# Redesigning a minibinder against a Uma2 family endonuclease

An arginine sits in a loop on this target, the first of three in a row, its positive charge facing an approaching binder. Elsewhere in the site lie the edges of β-strands and several hydrophobic side chains. The protein is a Uma2 family endonuclease from a Chloroflexia bacterium, and its partner here is a 64-residue minibinder.

Target sequence: MVTVTLTTVDDMTDLPEGPERYDLIEGELFRMSPAADRHGEIAMTIGFHLRNYVVPNRLGTVWASETGFILRREPDTLLAPDVSFVATGRRPPVDQRVGFVNVVPDLVVEVVSPSDRRRYVSAKVTAYLDAGVRLVWVVEPRTRTVTVHASGQPERVVDEDGTLDGGDVLPDFTLAVAEVFVETG

Starting binder: GPPRIIRATVEGLRPGERVYFSEEDILYIYDADNNGEILAQVDFGDMTPQEIAAFIEEFIESQQ

Every structure and outcome below is computed, and none is measured.

At the start, the binder's first strand makes backbone hydrogen bonds with target M1, T3, T5, L29 and R31. Its helix rests on target V2 and V4, and its D25, D43 and D46 form salt bridges with that loop arginine, R117. Each mutant is built on, and compared with, the best design so far: the incumbent.

## I5->L/V10->L/E57->R

This combination likely disfavors complex formation. In the incumbent, I5 lies against target L29 and R31, while V10 and E57 touch target V2. The mutant has no reliable pose to inspect. Leucine suits strands less well than the β-branched residues it replaces, which may contribute.

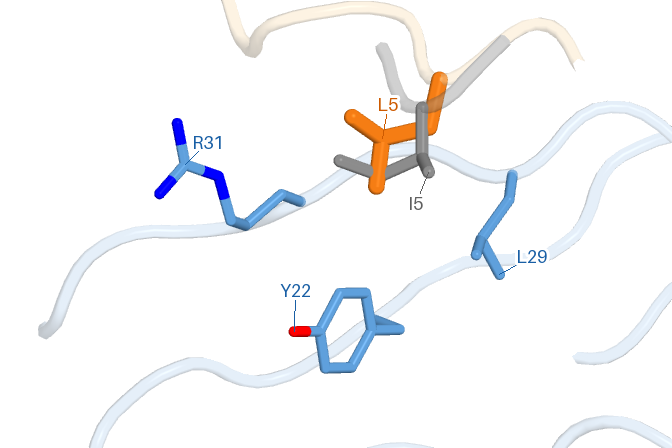
Binder I5->L near target Y22, L29 and R31, with the old side chain gray, the new one orange and target residues blue. The close-ups each come from a single predicted structure, whose polar contacts are dashed; the text counts only contacts that most of the models share.

## P3->I

Grafting P3->I onto the incumbent greatly improves its predicted grip, and the mutation is carried forward. Position 3, in the first strand, keeps its backbone hydrogen bond with target R31 and now also packs against that residue. Isoleucine probably helps by favoring strand geometry and covering the arginine's hydrocarbon stem. The gain comes even though G1 loses its backbone pairing with target S115 and R7 its salt bridge to target D11.

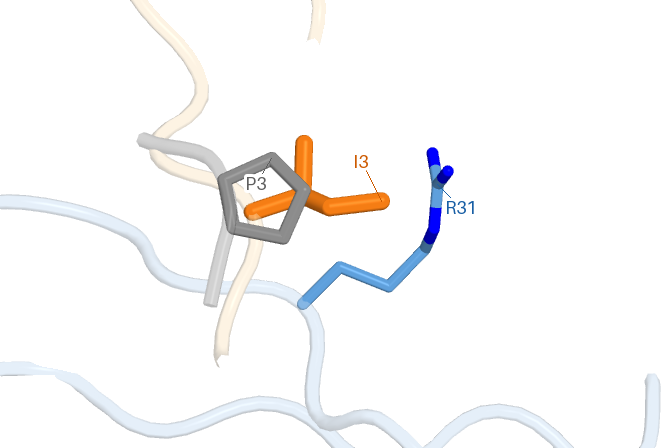
Binder P3->I beside target R31.

## A8->Q/D46->E/E57->K/I60->E

This mutant is predicted to engage the target far less strongly than the incumbent, and cannot be placed with confidence. Beforehand, loop residue D46 pairs with target R117 and hydrogen-bonds to the backbone of target R119, E57 contacts target M1 and V2, and A8 and I60 only graze the target. A longer acid at 46 might not fit, but the four changes cannot be separated.

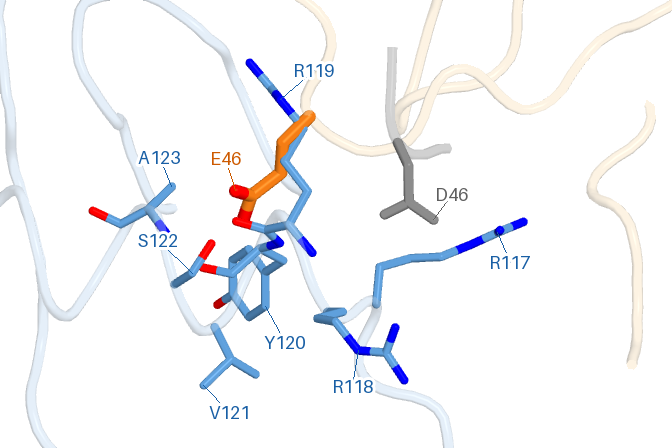
Binder D46->E, laid onto the earlier design's pose, near target R117 through A123.

## R4->Y/T9->W/D43->E/E57->D

These mutations likely disfavor complex formation by a wide margin. The incumbent's R4 forms a salt bridge with target E28 and leans on F30, its T9 pairs with the backbone of target T3, and its D43 bridges to target R117. Tyrosine cannot replace R4's charge, a plausible cost, though no dependable pose emerges to confirm it.

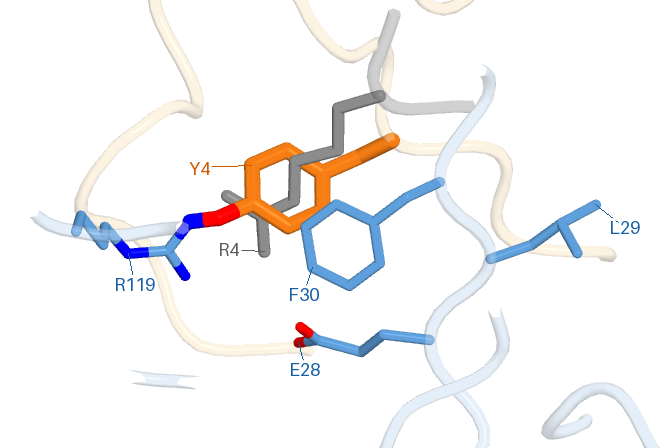
Binder R4->Y near target E28, L29, F30 and R119.

## I56->N

Grafting I56->N onto the incumbent sharply loosens its predicted grip, leaving no trustworthy pose. I56 sits in the helix and packs against target V2. As a lone change, this one is informative: polar asparagine probably covers the valine poorly, and may also unsettle the helix.

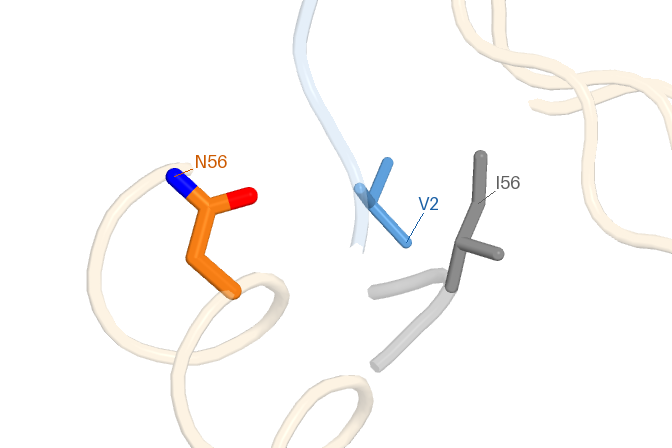
Binder I56->N, laid onto the earlier design's pose, beside target V2.

## R7->F/A8->V/P49->L

This mutant engages the target more strongly in the prediction, and becomes the incumbent. Position 7 keeps its backbone bond with target T5, but its packing shifts from T5 to L29. V8 reaches target V2 and V4, where alanine made little contact, and L49 in the helix takes over proline's contacts with target V4 and E28. Binder I5 trades target R31 for Y22, and D46 loses its bond to the target R119 backbone. Better hydrophobic coverage is a reasonable explanation, with the credit shared.

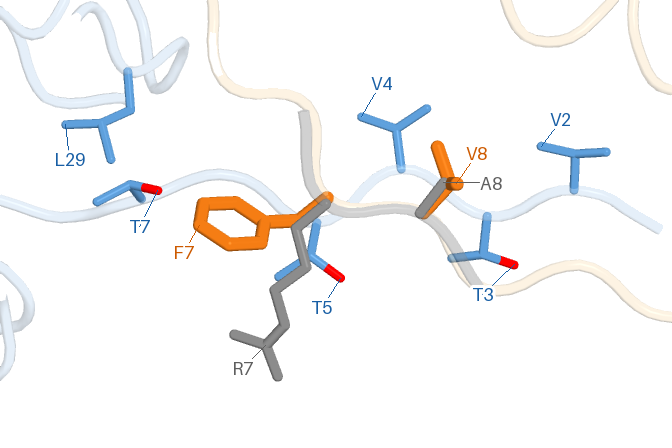
Binder R7->F/A8->V near target V2, T3, V4, T5, T7 and L29.

## G45->P/I56->W/E57->A

This trio likely disfavors complex formation severely, and yields no credible pose. G45 is a loop residue at the fringe of target R117 and R119, while I56 and E57 both rest on target V2. Proline could strain the loop, tryptophan could be too bulky at 56, and alanine offers little surface at 57.

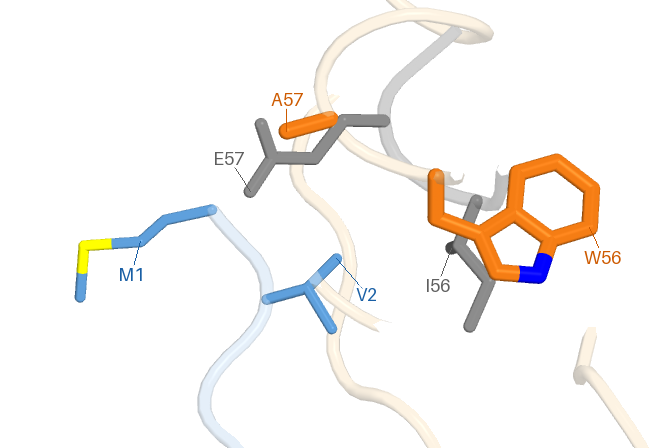
Binder I56->W/E57->A, laid onto the earlier design's pose, near target M1 and V2.

## I3->V/E23->L/L49->A

Grafting these onto the incumbent loosens its modelled grip considerably. V3 retains isoleucine's contacts with target R31, but L23 gives up the loop's salt bridge to it. A49 still touches target V4, and meets E28 through a backbone hydrogen bond instead of packing. Binder I5 also loses target Y22, V8 loses V2, and D46 loses its salt bridge to R117. The cost seems spread across the interface.

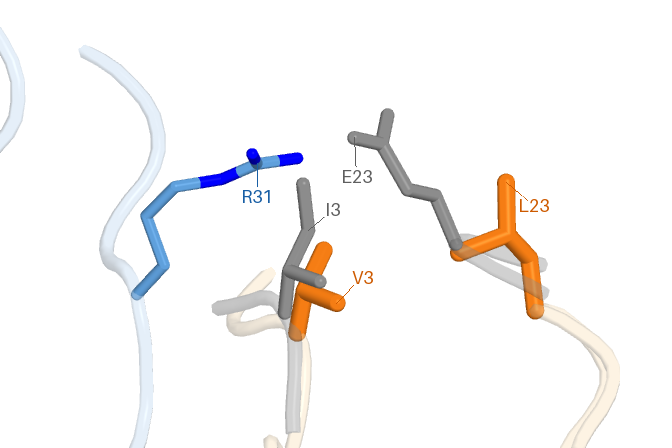
Binder I3->V/E23->L beside target R31.

## E24->Q/L49->Y/E57->D

This mutant is expected to engage the target less strongly than the incumbent. Y49 keeps target V4 and E28 and adds L6, while position 24 remains marginal to target R117. The shorter D57, however, loses glutamate's packing and backbone hydrogen bond with target V2. That loss may outweigh whatever the tyrosine adds.

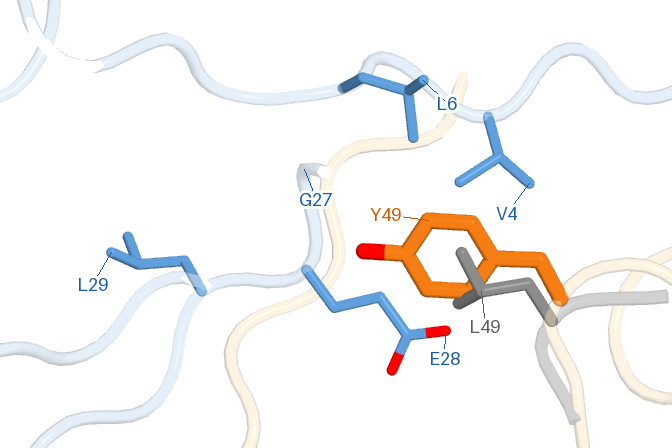
Binder L49->Y near target V4, L6, G27, E28 and L29.

## R18->E/D25->Y/M47->L/E57->W

This set likely favors complex formation, and all four mutations are kept. W57 gives up a hydrogen bond to the target V2 backbone but packs on both M1 and V2. Y25, in the third strand, replaces a salt bridge with packing against target R117. Position 18 stays clear of the target, and 47 only brushes it. Binder D46 regains its bond to the target R119 backbone and T48 settles against R119, while V8 slips off target V2. The aromatic rings are plausible contributors, though neither is tested alone.

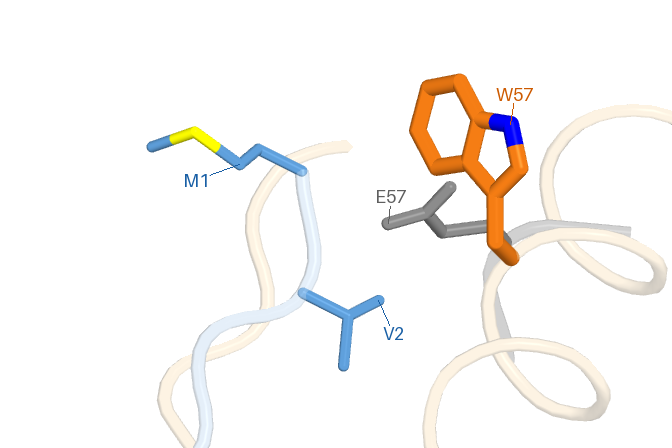
Binder E57->W beside target M1 and V2.

## I3->V/I6->R/D46->E

Grafting these onto the incumbent greatly loosens its predicted grip, and no convincing pose remains. I3 had been against target R31, I6 barely near E28, and D46 engaged with R117 and R119. Valine at 3 kept its contacts earlier, so suspicion leans toward the other two. Both mutants with E46 fare badly, but each carries other changes.

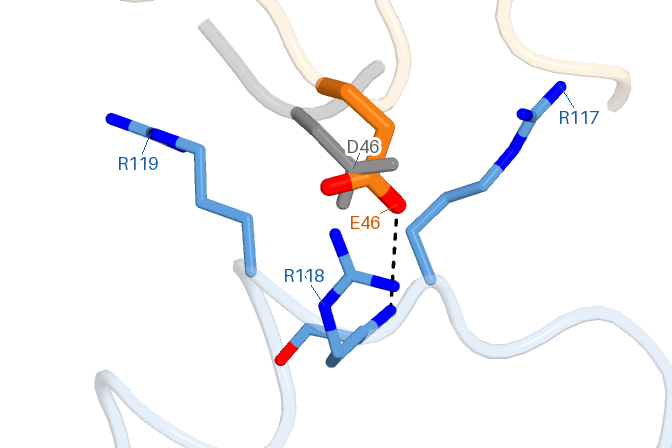
Binder D46->E near target R117, R118 and R119.

## S22->T/E23->D/Q50->E

This mutant is predicted to engage the target about as strongly as the incumbent, which stays. Positions 22 and 50 make no lasting target contact, and the shorter D23 loses the salt bridge to target R31. That bridge appears dispensable, so its loss alone probably does not explain the earlier L23 mutant.

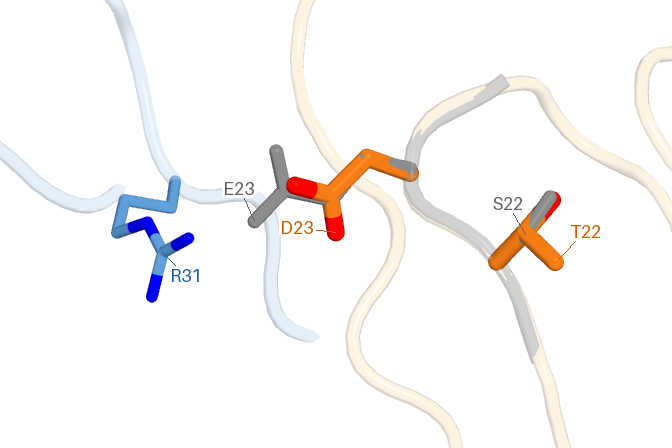
Binder S22->T/E23->D with target R31.

## S22->T/Q50->E/F55->Y

These mutations likely leave complex formation essentially unaffected, and are not kept. Neither strand position 22 nor helix positions 50 and 55 steadily touch the target, before or after. Mild substitutions away from the interface seem to be tolerated.

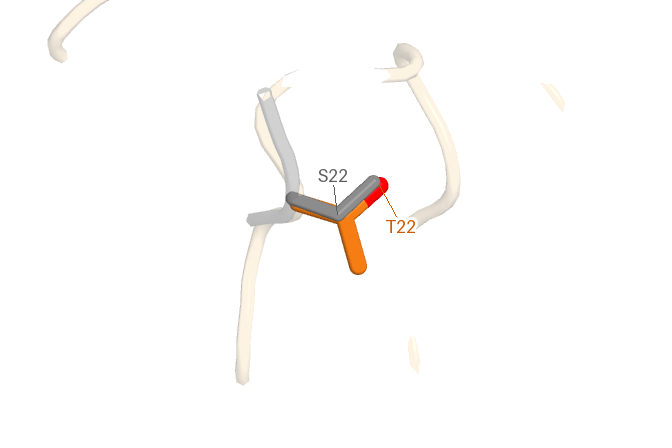
Binder S22->T, with no target residue close enough to be drawn.

## P2->Y/Y25->L/I60->M

Grafting these onto the incumbent loosens its computed grip. Y2 keeps proline's contacts with target F30, M32 and Y120, adds D116, and hydrogen-bonds to the R117 backbone, while binder G1 pairs with target S33. L25 still packs on target R117, and M60 stays peripheral. But W57 loses target V2, and D46 no longer packs on target R117. Those losses may matter more than the gains, though the contacts do not settle it.

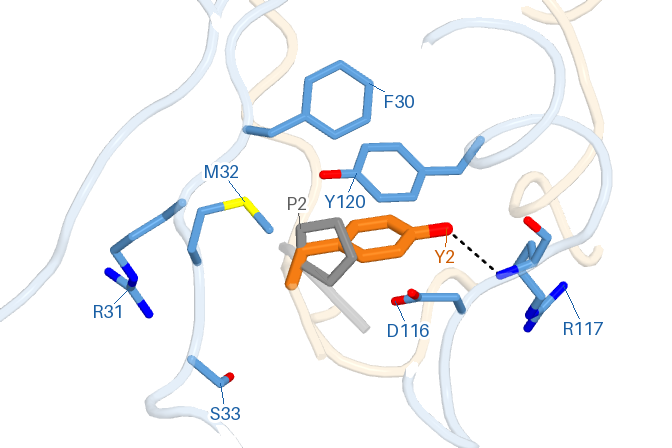
Binder P2->Y near target F30, R31, M32, S33, D116, R117 and Y120.

## I5->G/V8->P/V10->A/E51->D

This mutant is predicted to engage the target far less strongly, with no reliable pose. It trims the side chains that cover target Y22 and L29 (I5) and V2 (V10), and replaces the one on V4 (V8); E51 has no steady contact. Glycine and proline are both poor strand formers, so the pairing strand itself probably suffers.

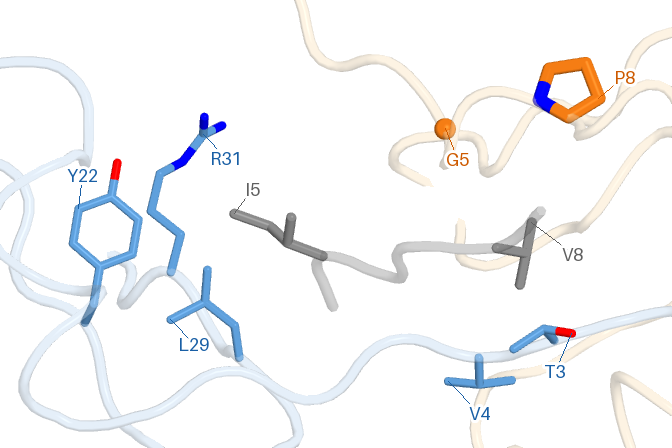
Binder I5->G/V8->P, laid onto the earlier design's pose, near target T3, V4, Y22, L29 and R31.

## What this target wants

The best design carries P3->I/R7->F/A8->V/R18->E/D25->Y/M47->L/P49->L/E57->W. It has a confidently modelled interface and is predicted to bind far better than the start.

Final binder: GPIRIIFVTVEGLRPGEEVYFSEEYILYIYDADNNGEILAQVDFGDLTLQEIAAFIWEFIESQQ

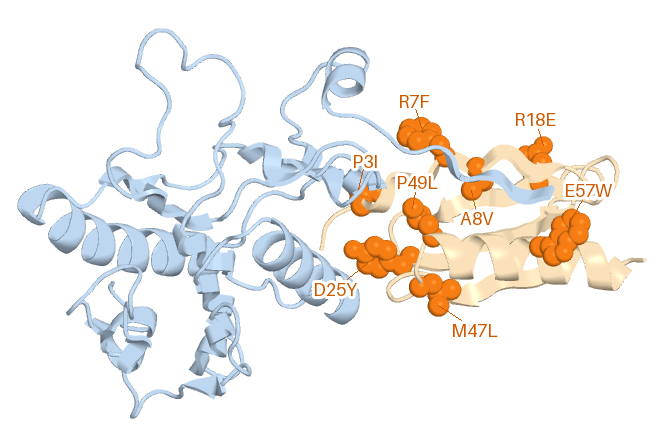
The final complex, with the target pale blue, the binder pale orange and side chains that differ from the start as orange spheres.

The predictions favor an intact first strand whose backbone pairs with target M1, T3, T5, L29 and R31. Isoleucine at binder position 3 is the clearest single gain. Hydrophobic I5, F7, V8 and V10 cover target Y22, L29, V4 and V2, while P2 rests on target F30, M32 and Y120.

From the helix, they favor nonpolar cover for the target's N-terminal strand: L49 on V4, A53 and I56 on V2, and W57 on M1 and V2. Around target R117, the favored arrangement is the short acids D43 and D46 plus the ring of Y25. Binder R4 supplies the charge opposite target E28, whereas E23's salt bridge looks optional.

The firmest thing to avoid is asparagine, and probably other polar residues, at binder position 56. On evidence from combined mutations, the predictions also discourage glycine or proline within the pairing strand, longer acids at 43 and 46, and small side chains at 49 and 57.